The target was a class I SAM-dependent methyltransferase from the Terrabacteria group, and the binder was a minibinder of 63 residues.

Target sequence: MDEIRADFDRIARLSTRERWDHNNHYHRYLLKHAPRRCELALDIGCGAGEFTRLLAARSHRVLALDLSPEMIRIARQCSAGCTNIDYRVADVMQCALEEGAYDCIASIATWHHLPFAEIARKVRRAIRPGGGLLVLDLFQGSRADRVMSALAVPVNIGMRLVRGQGLRVPAEIRAAWDAHGRHDTYLTFAEVRRLCAAELPGAIIRRHFFWRYSLVWRKPAGDAG

Starting binder sequence: MKNYSPEEEKLVDWQIKQALKVFESGELTEEEMGEVYEYMEDNYYSERSRKFFLELYEEYKNK

Computed backbone of the complex, before any changes:
């Protein structure tokens, strides 16, 4: 836990000048499946607020939670021009989430730290009929996942060259990323599928490079809660 | 689905060939090759690229 927090804090300090284009691609994918307009959205594990600000652009209000006081401090600084985001240092598992209150709930790189079935039930109740859940997180990769992710690195560099983008990822960000993967316990992709089938029927789960999955779930419009 | 330039398509083709080279070496099972195909469906590969992968995969299986 402390090492995970230290990794995030280091990434937060470095993120002002460097980007991971892969995260930006996944953010766009998630937003494609988000409601076009939200009255209230929730960002669980908001980090420095990058995705939170994207949600805020289509929402009347956004509540954003993170366990790290340092991440919340940075998120507030980066969001100084945003008046519709309420950033809080909080543990979502200890918060009461009002039933049916949220048009959209999102969680990026945080879900694997939470008890899957329990958080899934909690957000299912909190989401308004017709609303949605958007998750992007990590899973325990197979051999095929390792092969595809290893091959994606040179392809990514090549794509950046062709598009005239920067070539270099700072070694410090890369090292933090690699160390992050070594210290967490992740569900396998099969386990994620099984838990989704049980708790979020109809969820769309997709496998992405660098052992990431996306989860998109829409609460049936006929459900009262 | 993105529209890739000819240069970008070369990178995708290279990736497909390298993945199948790993499979041809016996390092991936047929189940794992199915997982590679899921990447083709779930990510930025074109229909041309997916068809290319399937043709090479079938050629490998028939050896």

Every structure and every binding outcome reported here was computed by a predictive model; none was measured at the bench.

The first mutant combined Glu7Phe, in the binder's first helix, with Tyr39Leu, in its second. Together, these mutations likely favored complex formation, a plain gain in the prediction, and the mutant became the best design so far. Phe7 kept the contact that Glu7 had made with the target's Val162. Leu39 still packed against the target's Asp145, Met148 and Arg207, but gave up Tyr39's hydrogen bond to Asp145 and its contacts with His208 and Phe209. One plausible reason for the gain is that a nonpolar phenylalanine suits Val162 better than a charged glutamate, though the two mutations were not separated.

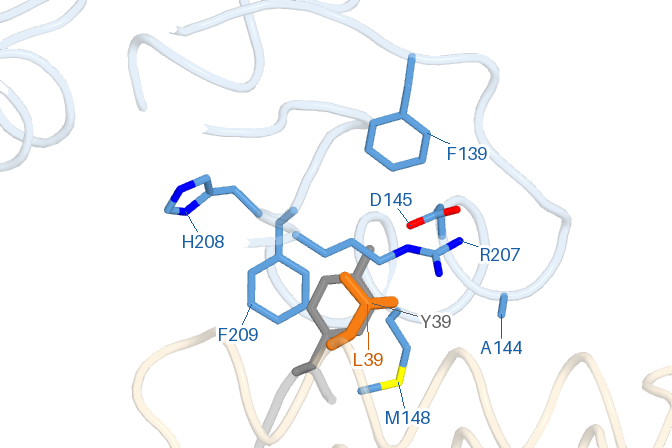
Close-up of Tyr39Leu, with the old side chain in gray, the new one in orange and target residues including Asp145, Met148, Arg207 and Phe209 in blue. Dashes in these pictures mark polar contacts in a single prediction; the text follows the consensus of the predictions, so the two can differ.

The next mutant carried Leu11Asn, in the first helix. The way I see it, this mutation was a large predicted loss for binding, and the best design so far was kept. Leu11 had packed against Gly158 and Met159 of the target. With Asn11 the model no longer placed the binder reliably, so no replacement contacts could be read. A polar side chain was probably a poor substitute for leucine beside Met159.

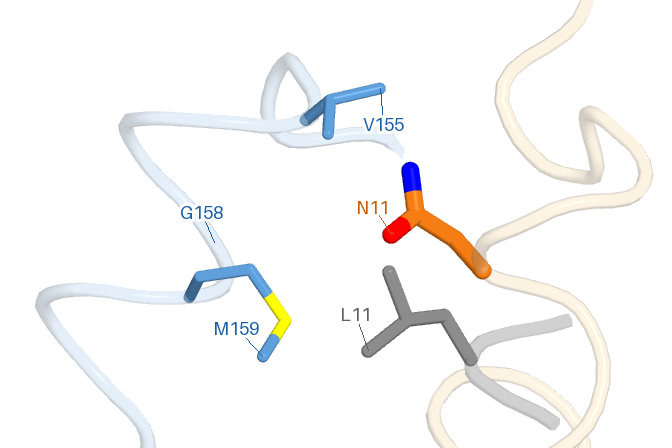
Close-up of Leu11Asn, with the target's Val155, Gly158 and Met159.

Glu8Asp, in the first helix, was then paired with Glu35Gln, in the second. Should both be made, recognition of the target was predicted to deteriorate severely, and neither was carried forward. Glu8 had packed on the target's Met159 and formed a salt bridge with Arg163. Glu35 had hydrogen-bonded to Ser142 and paired with Arg207. The mutant's position on the target was too uncertain to compare. Aspartate keeps the charge on a shorter side chain, whereas glutamine removes it, so a weakened pairing with Arg207 may have contributed. The pair does not show which mutation did the harm.

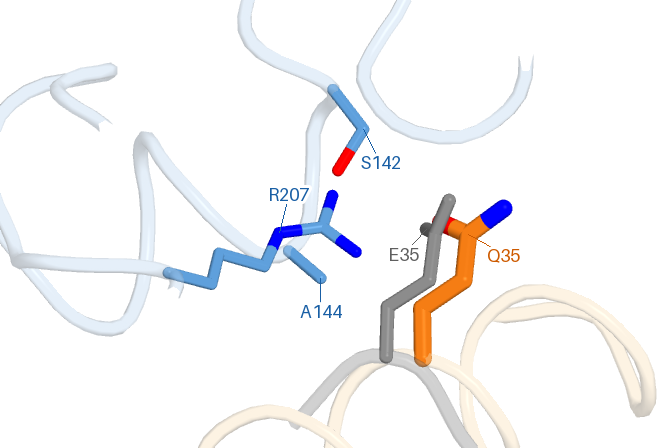
Close-up of Glu35Gln, laid onto the earlier design's pose, with the target's Ser142, Ala144 and Arg207.

Ser5Val, in the loop before the first helix, was tested alongside Leu11Ile. I'd call this pair a clear loser for binding the target, as far as the prediction goes, and the best design so far stood. Ser5 had no steady contact with the target, while Leu11 again supplied packing on Gly158 and Met159. The model lost its firm placement of the binder. Isoleucine is as nonpolar as leucine but branches differently, so shape may have mattered at position 11; a contribution from Val5 cannot be excluded.

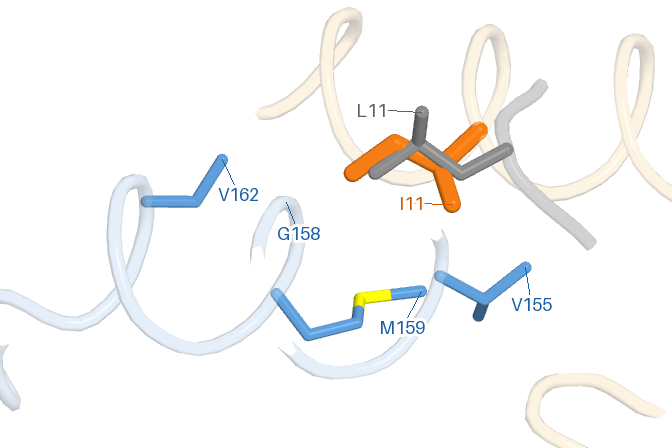
Close-up of Leu11Ile, with the target's Val155, Gly158, Met159 and Val162.

Glu32Trp, near the start of the second helix, was tested alone. The change was predicted to hurt binding badly, and Glu32 was retained. That glutamate had packed against the target's Arg143 and formed a salt bridge with it. No dependable arrangement was predicted for the tryptophan mutant. Tryptophan is large and aromatic but carries no negative charge, so the loss of the charge pairing with Arg143 is a likely reason.

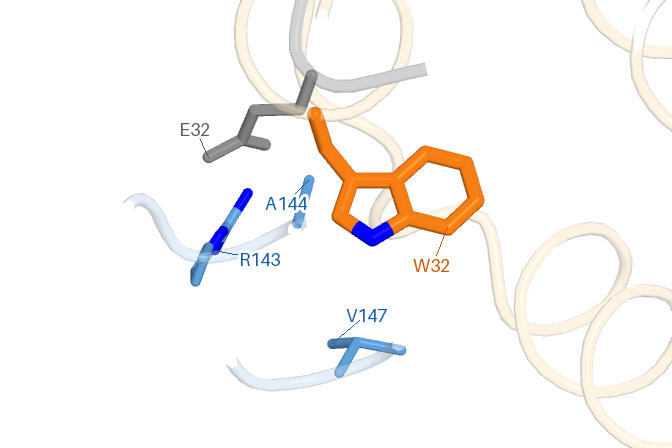
Close-up of Glu32Trp, laid onto the earlier design's pose, with the target's Arg143, Ala144 and Val147.

Two positions in the second helix were changed together in the next mutant, Leu39Gln and Asn43Leu. The variant's predicted affinity for the target decreased sharply, and the best design so far was unchanged. Leu39 had packed on Asp145, Met148 and Arg207 of the target. The side chain of Asn43 had hydrogen-bonded to the backbone of Arg207 and rested against Phe209. The mutant's binding position was unresolved. The swap put a polar group where leucine had packed and removed the polar group that had bonded to the backbone; either could have been costly, and the pair does not separate them.

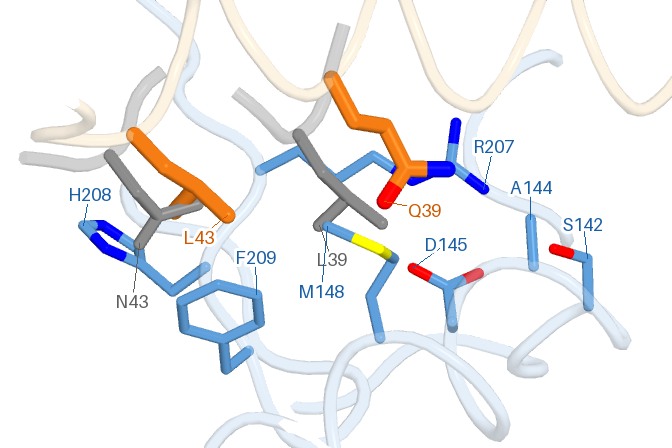
Close-up of Leu39Gln and Asn43Leu, laid onto the earlier design's pose, with target residues including Asp145, Met148, Arg207 and Phe209.

Position 32 was revisited with Glu32Pro. This mutation likely disfavored complex formation, again by a large margin, and was not kept. The glutamate's salt bridge and packing with the target's Arg143 were once more at stake, and once more the model gave no trustworthy placement. Proline, like tryptophan, cannot supply the negative charge that Arg143 had been paired with. It also tends to disrupt helices, so this result alone does not isolate the effect of charge.

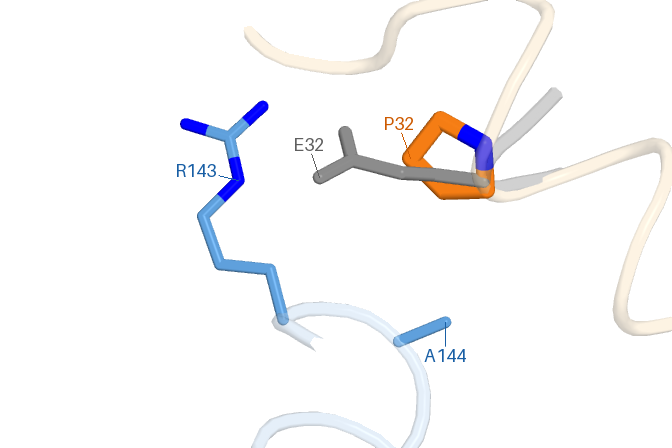
Close-up of Glu32Pro, laid onto the earlier design's pose, with the target's Arg143 and Ala144.

Gln15Val, in the first helix, was combined with Tyr44Phe, in the second. The way I see it, the pair was a heavy predicted loss for binding, and the best design so far remained in place. Gln15 had used its side chain to hydrogen-bond to the backbone of the target's Met148 while packing on Leu151 and Val155. Tyr44 had packed on Phe209. The mutant could not be positioned with any assurance. Valine cannot make the side-chain hydrogen bond of glutamine, which may explain part of the loss, but the contribution of Phe44 is unknown.

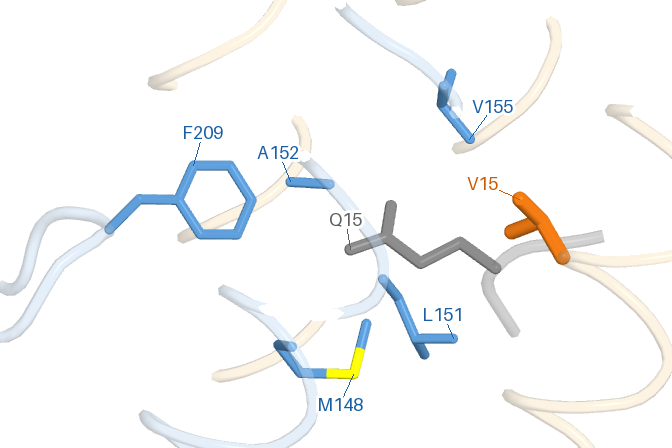
Close-up of Gln15Val, with the target's Met148, Leu151, Ala152, Val155 and Phe209.

Glu27Ala changed the loop between the two helices. Should this mutation be made, recognition of the target was predicted to improve plainly; the mutant became the best design so far, adding Ala27 to Phe7 and Leu39. Residue 27 made the same contact before and after, a hydrogen bond from its own backbone to the target's Arg143. That bond did not need the glutamate side chain. Nearby, Leu28 gained packing on Val147 and Glu35 on Ala144, although Glu35 also came close to the like-charged Asp145. These small shifts do not fully explain the gain.

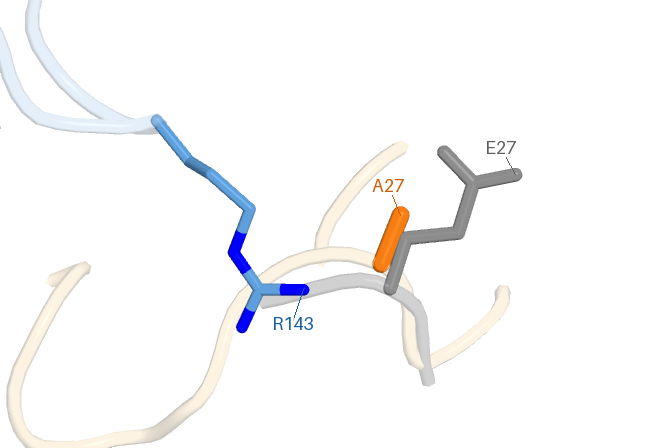
Close-up of Glu27Ala, with the target's Arg143.

Gln15Met then tested a longer nonpolar side chain in the first helix. I'd call it a loser for binding the target, with a plain predicted decline, and Gln15 stayed. The binder was still placed on the target, and Met15 actually touched more of it: Met148, Leu151, Ala152, Val155 and Phe209, against Met148, Leu151 and Val155 for glutamine. Elsewhere, Asp42 lost packing on Arg207, and Tyr45 lost its contact with Phe209. The contact changes were mixed and give no clear reason for the decline.

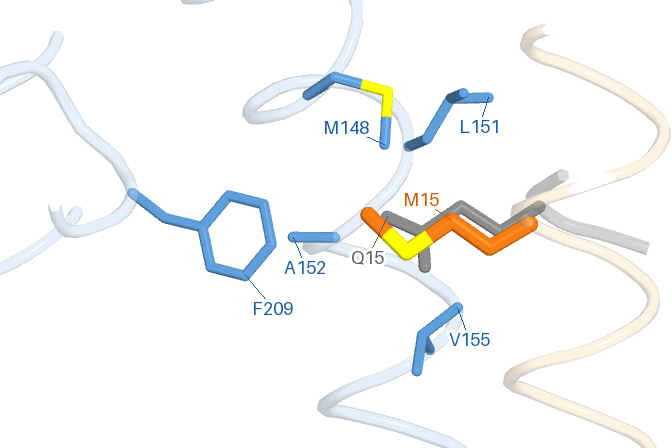
Close-up of Gln15Met, with the target's Met148, Leu151, Ala152, Val155 and Phe209.

Val36Ser and Leu39Glu, both in the second helix, came next as a pair. The change was predicted to hurt binding greatly, and neither mutation entered the best design so far. Val36 had packed on Ala144 and Met148 of the target, and Leu39 on Asp145, Met148, Arg207 and Phe209. The predicted complex was no longer well defined. Both replacements were polar, and Glu39 would also have brought a negative charge towards Asp145, a probable source of repulsion. The separate effects remain unknown.

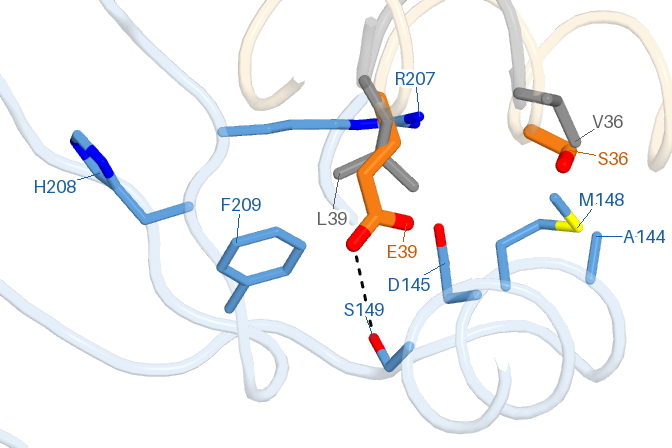
Close-up of Leu39Glu and Val36Ser, with target residues including Ala144, Asp145, Met148, Arg207 and Phe209.

Gln18Met altered the first helix by itself. The variant's predicted affinity for the target increased plainly, and Met18 was carried forward with the three earlier changes. Both the old and the new side chain packed on the target's Leu151. Methionine is the less polar of the two, which may suit leucine better. Asn43 also gained packing on His208 and a side-chain hydrogen bond to the backbone of Phe209, so the improvement may not have come from position 18 alone.

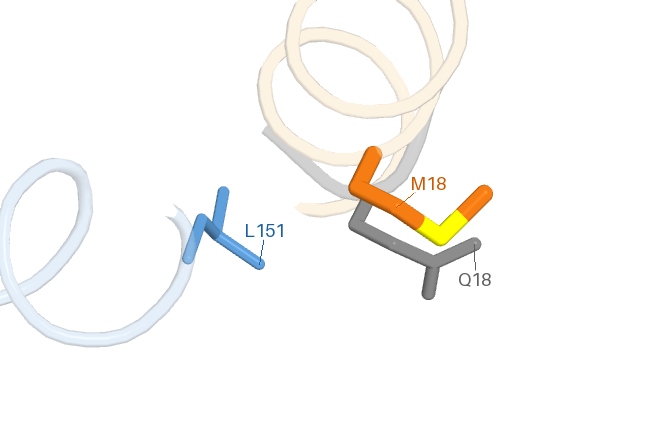
Close-up of Gln18Met, with the target's Leu151.

Met40Arg, in the second helix, was the next single mutation. It likely disfavored complex formation, with a large predicted loss, and Met40 was kept. The methionine had packed against the target's Met148, a contact between two nonpolar side chains. With arginine there, the model failed to settle on a position for the binder. Placing a positive charge against Met148 was probably unfavorable.

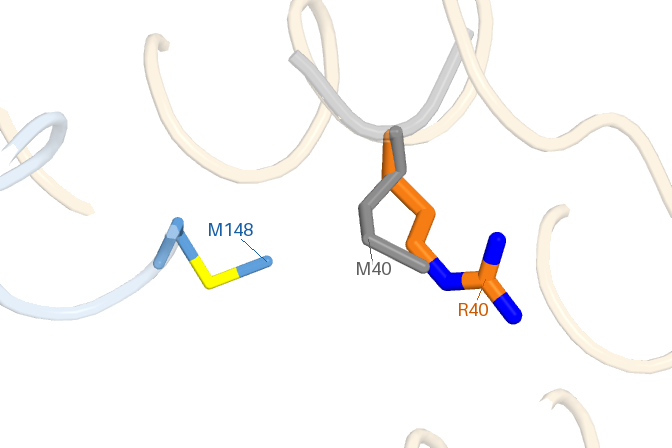
Close-up of Met40Arg, laid onto the earlier design's pose, with the target's Met148.

Tyr4Ile, in the loop before the first helix, was joined with Leu39Val. The way I see it, the combination was a severe predicted loss for binding, and the best design so far did not change. This time the binder was still placed on the target. Tyr4 had packed on Met159, while Ile4 only grazed Arg163. Val39 kept Arg207 and Phe209 but lost Asp145 and Met148, and Gln15 lost its contacts with Met148 and Leu151. Valine is smaller than leucine, which may account for the reduced reach at position 39, but the blame cannot be divided between the two mutations.

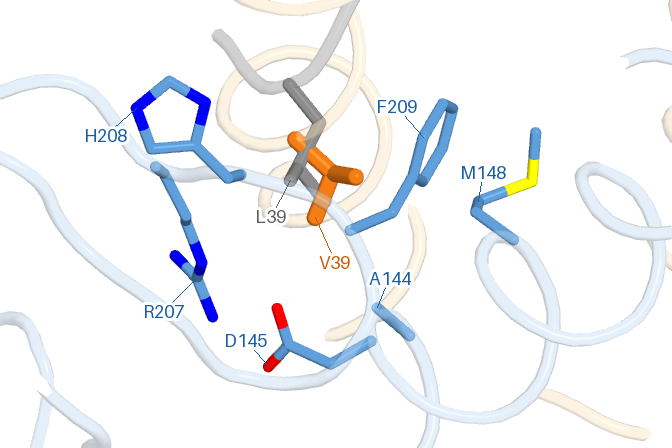
Close-up of Leu39Val, with target residues including Asp145, Met148, Arg207 and Phe209.

Leu39Ala examined the same position without a partner. Should this mutation be made, recognition of the target was predicted to deteriorate greatly, so Leu39 was retained. Leucine had packed on the target's Asp145, Met148, Arg207 and Phe209; alanine made only slight contact with Arg207. Glu35 also lost its packing on Ala144. Alanine's side chain was probably too small to fill the space.

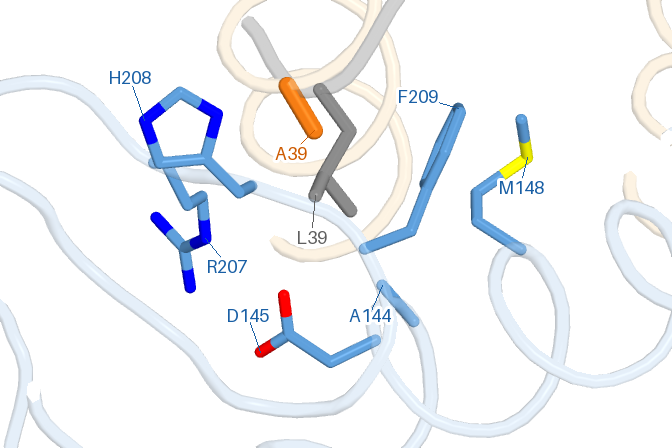
Close-up of Leu39Ala, with target residues including Asp145, Met148, Arg207 and Phe209.

Leu11Tyr, in the first helix, was paired with Asp42Asn, in the second. I'd call the pair a decided loser for binding the target, by prediction, and it was set aside. Leu11 had packed on Val155, Gly158 and Met159 of the target. Asp42 had packed on Arg206 and Arg207, with hydrogen bonds from its backbone to Arg206 and from its side chain to the backbone of Arg207. The mutant had no reliably predicted position. Tyrosine is bulkier than leucine, and asparagine lacks aspartate's charge beside two arginines; either may have contributed.

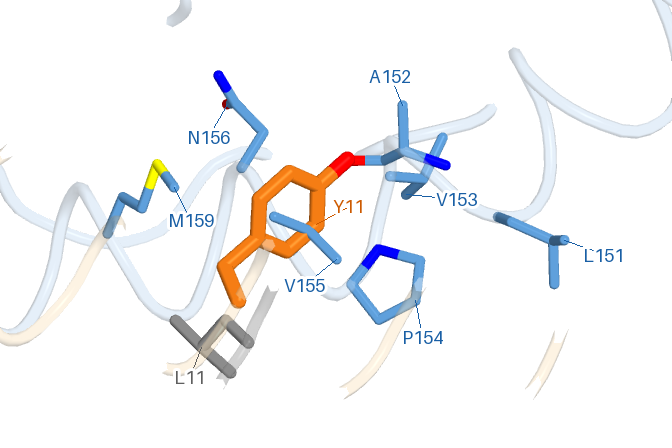
Close-up of Leu11Tyr, laid onto the earlier design's pose, with target residues including Leu151, Val155 and Met159.

The overall best design was therefore the mutant carrying Glu7Phe, Gln18Met, Glu27Ala and Tyr39Leu, which was predicted to bind far better than the starting design.

Final binder sequence: MKNYSPFEEKLVDWQIKMALKVFESGALTEEEMGEVYELMEDNYYSERSRKFFLELYEEYKNK

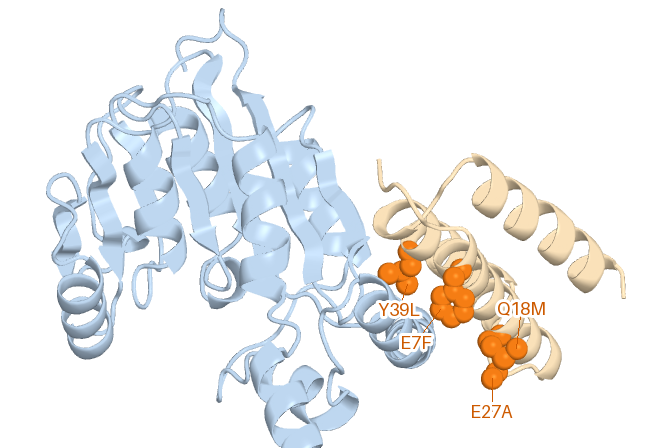
The whole final complex, with the target in pale blue, the binder in pale orange and the side chains that differ from the start as orange spheres.

The predictions favor a binder that sets two helices against this target, with nonpolar packing flanked by acidic side chains. In the first helix, Leu11 belongs against Val155, Gly158 and Met159: asparagine failed there alone, and isoleucine and tyrosine failed in pairs. Met18 suits Leu151, but more nonpolar surface is not always better, since Gln15Met lost ground despite wider contact. In the second helix, Leu39 and Met40 pack around Met148. Alanine at 39 and arginine at 40 each failed alone, so small or charged replacements are best avoided there.

The target's arginines call for acids. Glu32 faces Arg143, and both uncharged replacements failed. Glu8 with Arg163, Glu35 with Arg207, Glu38 with Arg193 and Arg207, and Asp42 beside Arg206 and Arg207 fit the same pattern, although Glu38 was never varied and the others were changed only in pairs. Acids are not needed everywhere: alanine was favored at position 27, where the backbone makes the contact. Phe7 against Val162 is worth keeping, with the caution that its benefit was never separated from that of Leu39.